Shaping a nanobody against bacterial 7-alpha-hydroxysteroid dehydrogenase

This site on 7-alpha-hydroxysteroid dehydrogenase poses a problem of mixed chemistry. Its helices display hydrophobic side chains beside charged ones, and a glycine-rich loop offers little but backbone. A binder has to cover such a surface without stranding polar groups away from water.

Target sequence: MLEGGGGRESPDQISVDTIERDFHLNVFAAWRLCQLVAPHMNKAGYGSIINISSMSSINKSPAMSGYASSKAALNHMVANLAHDFGPNIRINAVGPGAIRTAALEKVLKPEIEKRMLSHTPLQRLGEPEDIARAVLFFASPISSWISGQTLFVNGGGVQTLD

Starting nanobody: EVQLVESGGGVVQPGGSLRLSCAASGFTVSDALMSWVRQAPGKGPEWVSSIHPLVDLTLYADSVKGRFTISRDNSKNTLYLQMNSLRPEDTALYYCAKEALFGPGGIEYSSQGTLVTVSS

Modelled complex:
């Protein structure tokens, strides 16, 4: 059932408007943000751009092709733009797995959580703080030799609800 | 506490105009991905329009392009939908939503809805 971006629809039923919306929100907006911030980062002599991708970008799941394709495109955009933004600016992405968000809380039930955890080696759902720490890692000088990469933050798991 | 309170619905003749408002509290509208969604009688929800928080990007469903305009007023923390050239098929319950910009997506919060009826 569609509930905004990232919902499921059969590929033969999904409107092109929905697919277009996914690409605008997940790829074109991210590209535009890069354009807006890069001059300021170049003036400062350094910068780190961190995009939010998803495990959906590499997972294979029915009825997710539009959203998943947009996140895969974002990963490739990041990889390529690293060559345009170096040497001053690093650009990377964080790809969350199953994270306990406000949207998830509305539909989360014990049986759904059990299924998600059966595929998650670290045996818990992620929290927004888990993602925030990965973002901090990329923002920090401790990641200064890392650009063009997508880091999946998923507890070792393959499930996603994004 | 996040709240969204909409207003501006009503009855209008075909070809008429209405402006919907959605006052937000508990967060800053300009920092959020905000959307309008409508649900016609007996049908499922239909996305209408979105406005991106960080770029000059507004998006519209094909069925409303050229007739509807989404906007926001940051000083009033309010989202708007200007609806022109209304048609009977625009009759629906309209509600505003704060969507997840990151993570699994979907509607985080929504208003209760305001009825728009387009009939002669």
């Amino acid at each position: 059932m569609l509930e905004g971006g990232g919902g499921r629809e059969s590929p033969d039923q999904i409107s092109v408007d929905t697919i277009e919306r996914d690409f605008h929100l997940n790829v074109f907006a991210a590209w535009r943000l890069c354009q807006l911030v890069a001059p300021h980062m170049n003036k400062a002599g350094y910068g780190s751009i961190i995009n939010i991708s998803s495990m959906s970008s590499i997972n294979k799941s029915p009825a997710m092709s539009g959203y998943a394709s947009s996140k895969a495109a974002l990963n490739h955009m990041v990889a390529n733009l690293a060559h345009d933004f170096g040497p001053n600016i690093r650009i990377n992405a964080v790809g969350p797995g199953a994270i306990r968000t406000a949207a998830l809380e509305k539909v989360l039930k014990p049986e759904i959580e059990k299924r998600m955890l059966s595929h998650t080696p670290l045996q818990r759902l992620g929290e927004p703080e888990d993602i925030a720490r990965a973002v901090l890692f990329f923002a920090s000088p401790i990641s200064s030799w890392i650009s063009g990469q997508t880091l999946f933050v998923n507890g070792g798991g393959v499930q996603t609800l994004d | 506490e996040v709240q969204l309170v909409e207003s501006g619905g009503g009855v209008v003749q075909p070809g008429g105009s209405l402006r919907l408002s959605c006052a937000a509290s508990g967060f800053t509208v300009s920092d959020a991905l905000m959307s309008w969604v409508r649900q016609a009688p007996g049908k499922g929800p239909e996305w209408v329009s979105s406005i991106h928080p960080l770029v000059d990007l507004t998006l519209y469903a094909d069925s409303v392009k050229g007739r509807f305009t989404i906007s926001r007023d940051n000083s009033k923390n309010t989202l708007y939908l200007q609806m022109n050239s209304l048609r009977p098929e625009d009759t629906a319950l309209y509600y505003c939503a704060k969507e997840a910009l990151f993570g699994p997506g979907g509607i985080e919060y929504s208003s209760q809805g305001t009825l728009v009826t387009v009939s002669s």

All structures and binding effects described here are computed, not measured. Numbering is sequential along each chain and follows no antibody scheme. Every mutation is in the binder, and each variant is built from and compared with the incumbent, the best design so far.

1. Q: What does I107→Y do in CDR3, the third binding loop?

A: It ranks better and becomes the incumbent. The starting design cannot be placed reliably on the target, whereas this variant settles with Y107 against target L2. The broad ring may give the loop a surface to rest on.

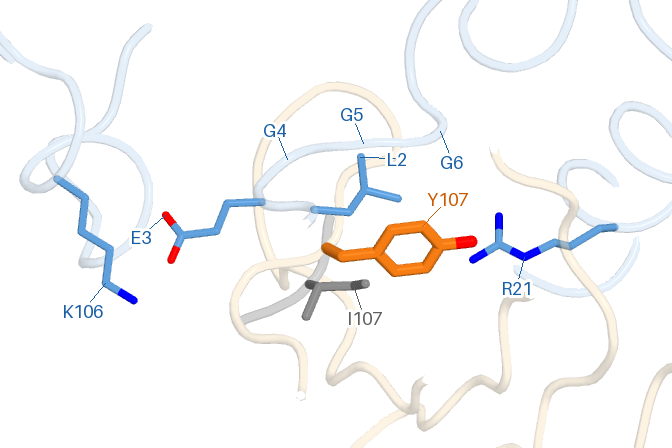
I107→Y near target L2 and G4 to G6, with the old side chain gray, the new one orange and target residues blue. In every panel, a dashed line is a polar contact in that particular model; the text follows the consensus of the predictions, so the two can differ.

2. Q: How does P104→F, in the same loop, fare?

A: It scores far below the incumbent. Binder P104 lies against target M64 and Y67, and with phenylalanine no dependable pose emerges. The larger ring may not fit, or the loop may need proline's rigidity.

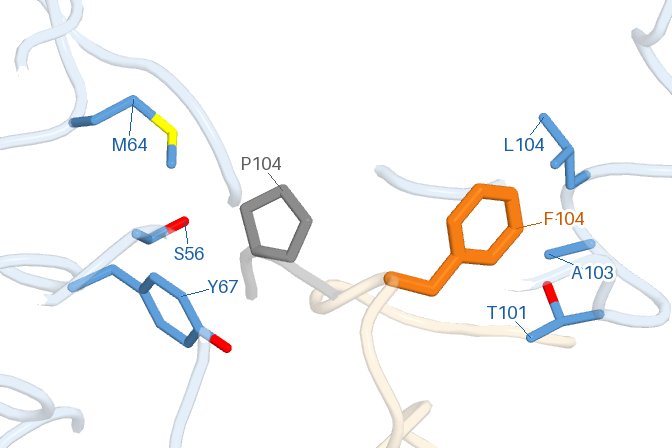
P104→F, with the variant laid onto the earlier pose, near target M64 and Y67.

3. Q: What follows from L57→Q in CDR2?

A: A large predicted loss follows. Binder L57 only grazes target H24 and A29, yet glutamine leaves the complex without a reliable arrangement. A polar amide is plausibly a poor match for this largely apolar helix face.

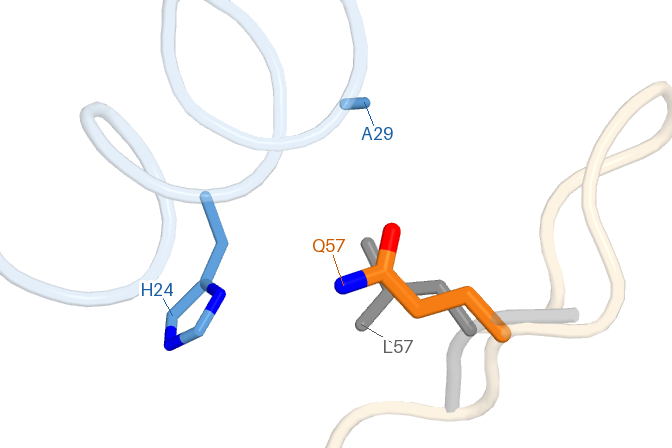
L57→Q beside target H24 and A29.

4. Q: What about L33→I/L57→M/F102→Y, one mutation in each binding loop?

A: The modelled interface improves, and all three are carried forward. Binder I33 keeps leucine's contact with target L25. The longer, flexible M57 nestles against target H24, F28 and A29, where leucine hardly reached. Y102 stays among target P96, I99, P128 and I131, trading I52 for T101. Methionine's fit is an attractive explanation, but no mutation is tested alone.

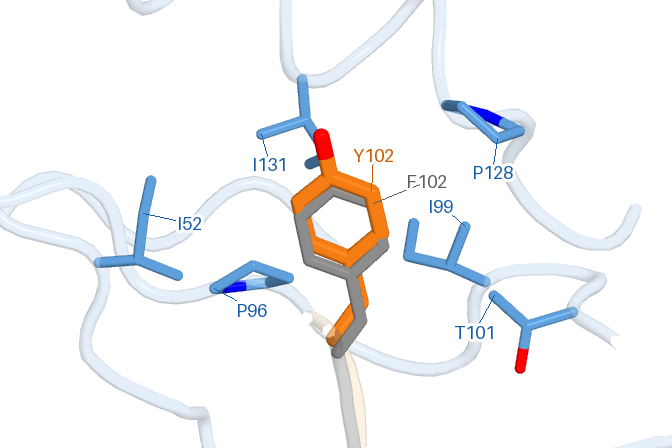
F102→Y among target I52, P96, I99, T101, P128 and I131.

5. Q: How does CDR3 respond to Y102→R/E108→P/Y109→F?

A: The variant ranks far worse. In the incumbent, Y102 occupies a hydrophobic patch, E108 brushes target T101 and A103, and Y109 rests on target A102. Afterwards the binder's placement is uncertain. A charge in that patch is a likely cause, though proline could also distort the loop.

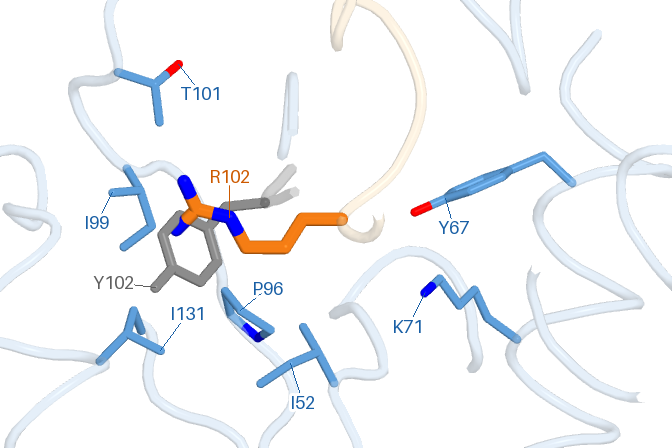
Y102→R near target I52, P96, I99 and I131.

6. Q: What happens with three aromatic rings, I33→W/M57→Y/P104→Y?

A: The modelled interface deteriorates. W33 adds target A29 to L25, while Y57 hydrogen-bonds to target H24 but gives up F28. Y104 gains target M1, T160 and a hydrogen bond to the Q159 backbone. Nearby contacts rearrange, and binder V55 leaves target R32. The added bulk may displace neighbours, but the contacts do not clearly explain the result.

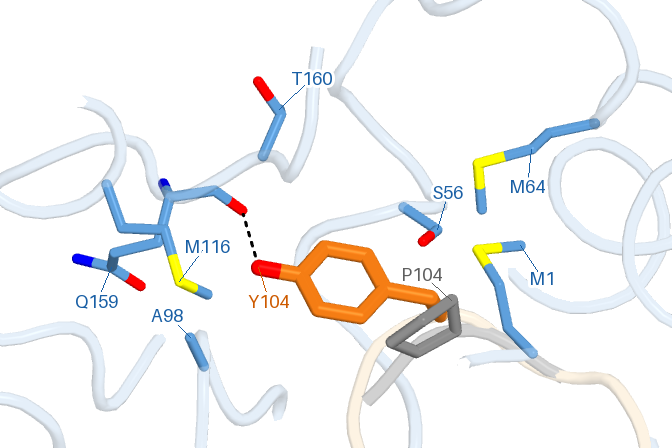
P104→Y near target M1, M64, Q159 and T160.

7. Q: What is the effect of V55→A in CDR2?

A: The predicted loss is large. Binder V55 sits against target A29, R32 and L33, whereas alanine holds no lasting contact. Binder L59 also parts from target R21. Valine's branched side chain appears to fill a space along the helix that a lone methyl cannot.

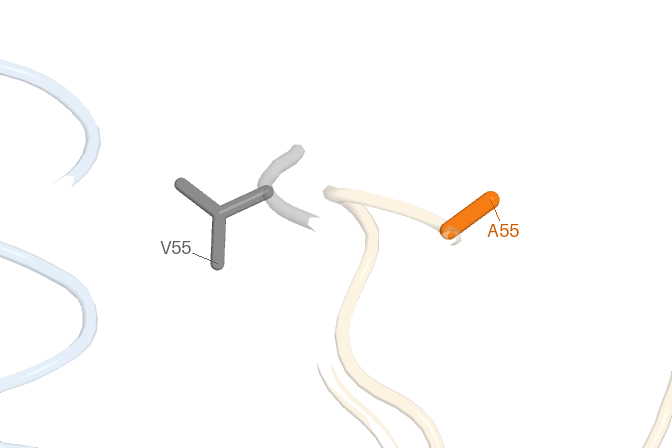
V55→A, with the old binder laid onto the new pose and no target residue close enough to draw.

8. Q: Where does G105→S/G106→Y/E108→D, all in CDR3, rank?

A: It scores above the incumbent and replaces it. Binder G106 had only a backbone hydrogen bond with target G6. Y106 spans target G5, G6 and G7 in the loop and T18, R21 and D22 on the helix, hydrogen-bonding to D22. S105 and D108 remain marginal contacts, like their predecessors. The tyrosine looks the likeliest contributor, although this variant does not isolate it.

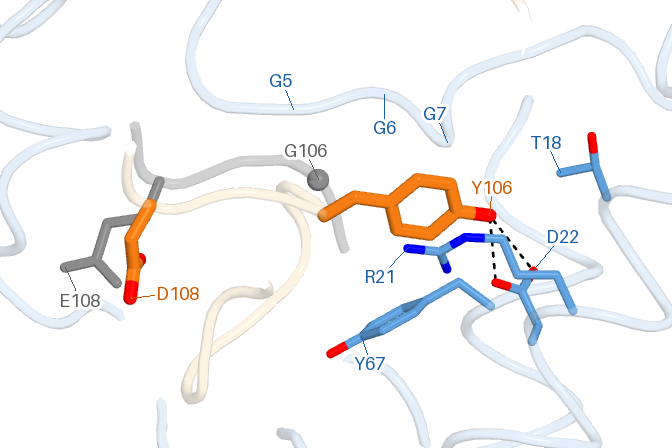
G106→Y/E108→D, with target G5 to G7, T18, R21 and D22.

9. Q: What comes of Y107→E?

A: It ranks worse. Binder Y107 now leans on target G5, and glutamate finds no stable partner. Neighbouring Y106 loses target G6 and G7, and the binder's G103 backbone loses its hydrogen bond to target Y67. A flat ring probably suits this glycine-rich stretch better than a carboxylate that prefers water.

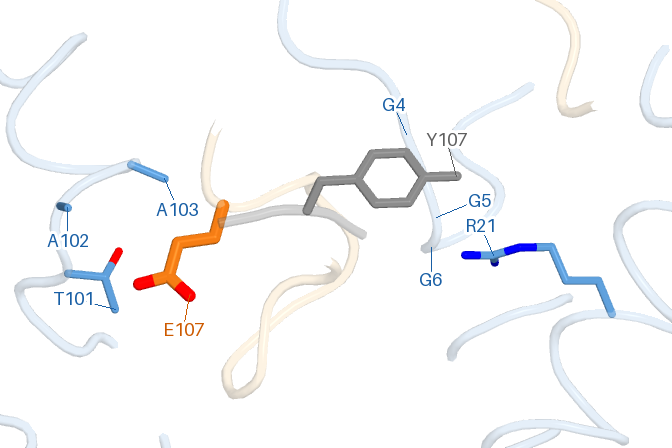
Y107→E near target G4, G5, G6 and R21.

10. Q: And H52→D, in CDR2?

A: This scores below the incumbent. Binder H52 covers target A29, which aspartate only skims, and the bond from binder G103 to target Y67 disappears. Other contacts form, but a short, charged side chain seems ill suited to facing alanine's methyl group.

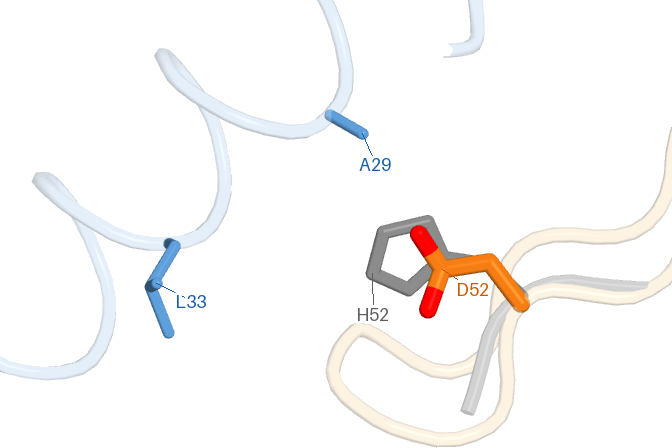
H52→D beside target A29 and L33.

11. Q: What does the nearby L54→F change?

A: The ranking is essentially unchanged, so the incumbent stays. Binder L54 presses on target L33, while phenylalanine lightly touches L33 and L36. The position seems to tolerate either hydrophobic side chain without rewarding extra size.

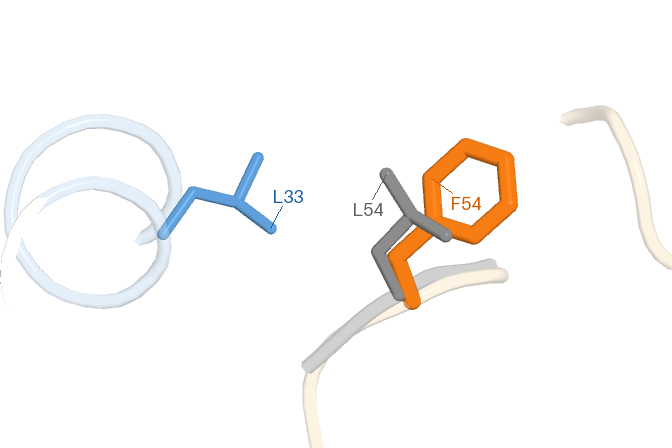
L54→F beside target L33.

12. Q: What if I33→L/M57→L/Y107→I restores three starting residues?

A: The modelled interface deteriorates sharply. Binder L33 still meets target L25, but L57 keeps only target H24, losing F28 and A29. Position 107 moves from target G5 to L2, E3 and K106, and binder Y106 slips off target G7 and T18. The contacts point to positions 57 and 107, though their shares cannot be separated.

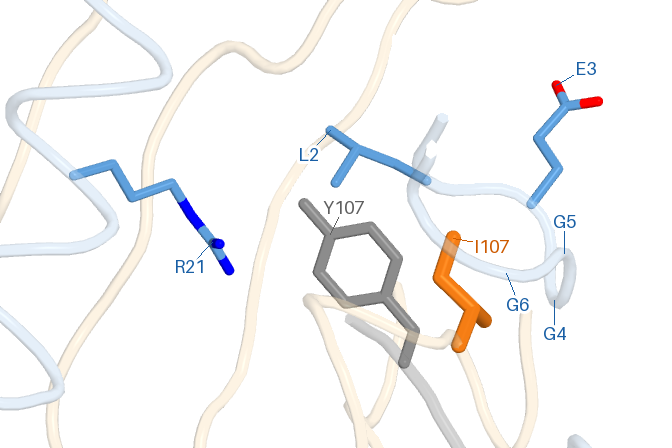
Y107→I near target L2, E3 and G4 to G6.

13. Q: How does Y106→Q compare?

A: It brings a predicted loss. Glutamine touches only target G6, giving up the rest of the loop, the helix contacts and the hydrogen bond to target D22. This single mutation shows that tyrosine matters to the prediction, probably because it combines a broad face with a hydroxyl donor.

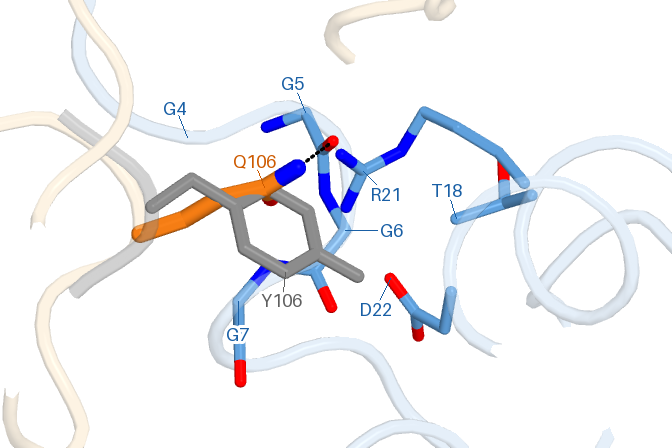
Y106→Q with target G5 to G7, T18, R21 and D22.

14. Q: What results from P104→F/Y106→P/Y107→I?

A: The variant ranks worse. F104 meets target A98 in place of M64 and Y67. P106 retains target G6 and G7 but none of the helix, and I107 leaves target G5 for a faint contact with A103. Losing the bridge between loop and helix may contribute.

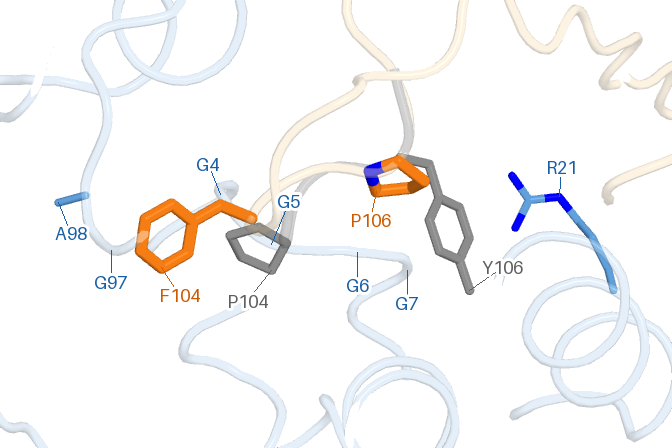
P104→F/Y106→P near target G6, G7, R21 and A98.

15. Q: How does E99→W/P104→N/Y109→L, spread along CDR3, turn out?

A: It scores far below the incumbent, and the pose shifts. W99 lies against target R21 and L25 but cannot reproduce glutamate's salt bridge to R21. N104 exchanges target M64 and Y67 for a glancing contact with L161, and L109 loses target A102. Any of these changes could be responsible.

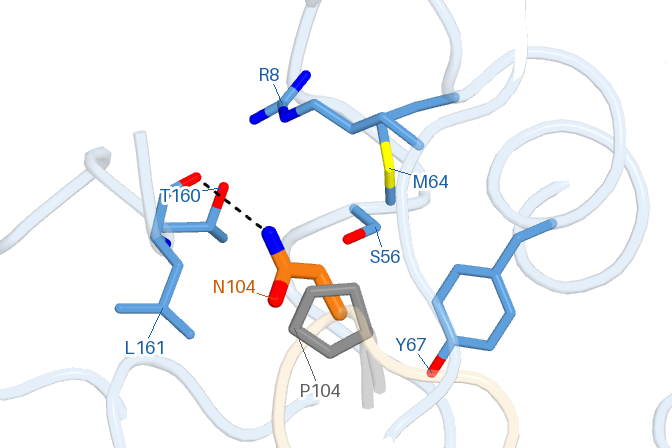
P104→N near target M64, Y67 and L161.

16. Q: What does M57→I/S105→P/D108→E do?

A: It ranks far worse. I57 keeps target A29 but loses H24 and F28. P105 drops serine's slight contact with target G6, while E108 settles on target A103. Binder Y106 also loses target G5, G7 and T18. Isoleucine's shorter reach and a proline constraining the backbone beside Y106 are both plausible causes.

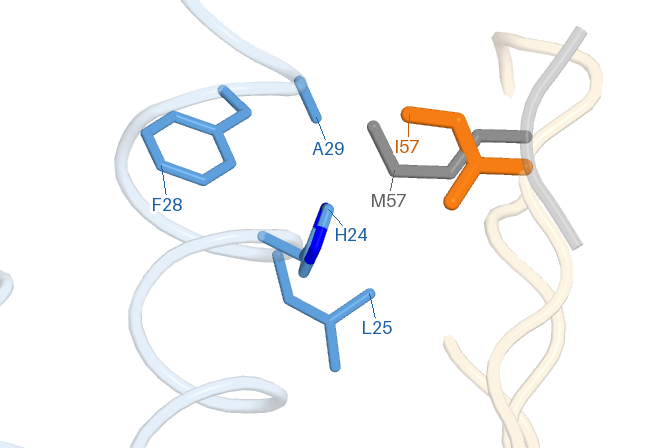
M57→I beside target H24, L25, F28 and A29.

The best design overall is variant 8, carrying L33→I/L57→M/F102→Y/G105→S/G106→Y/I107→Y/E108→D. It ranks far better than the start, and its interface is predicted with moderate confidence.

Final sequence: EVQLVESGGGVVQPGGSLRLSCAASGFTVSDAIMSWVRQAPGKGPEWVSSIHPLVDMTLYADSVKGRFTISRDNSKNTLYLQMNSLRPEDTALYYCAKEALYGPSYYDYSSQGTLVTVSS

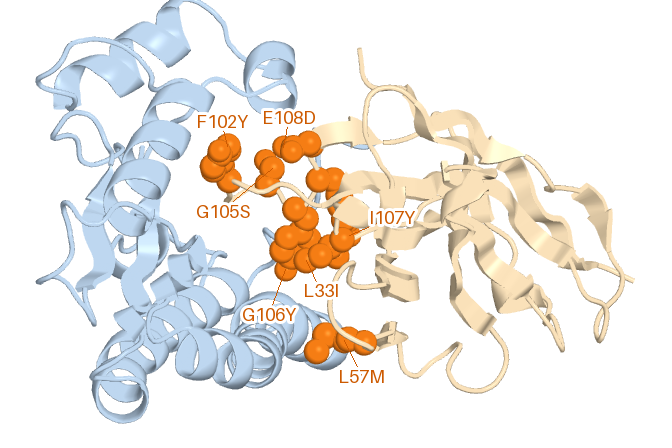
The whole final complex, with the target pale blue, the binder pale orange and side chains that differ from the start as orange spheres.

Along the target helix bearing H24, L25, F28, A29 and L33, the predictions favor close-fitting, mostly apolar binder side chains: valine at 55, flexible methionine at 57 and histidine at 52. Binder I33 and L54 extend this surface, and 54 also accepts phenylalanine.

In CDR3, they favor tyrosine at 106 to link the target's glycine-rich loop with its D22, and another tyrosine at 107. The best design also keeps an aromatic ring at 102 in the hydrophobic patch, proline at 104 against target M64 and Y67, and glutamate at 99 opposite target R21, though the evidence for 99 and 102 comes only from combined mutations.

The predictions disfavor trimming 55 to alanine, a polar amide at 57, acidic residues at 52 or 107, and every tested replacement for P104 or Y106. Extra bulk alone brings no reliable predicted gain, so a new contact is best judged together with what its neighbours lose.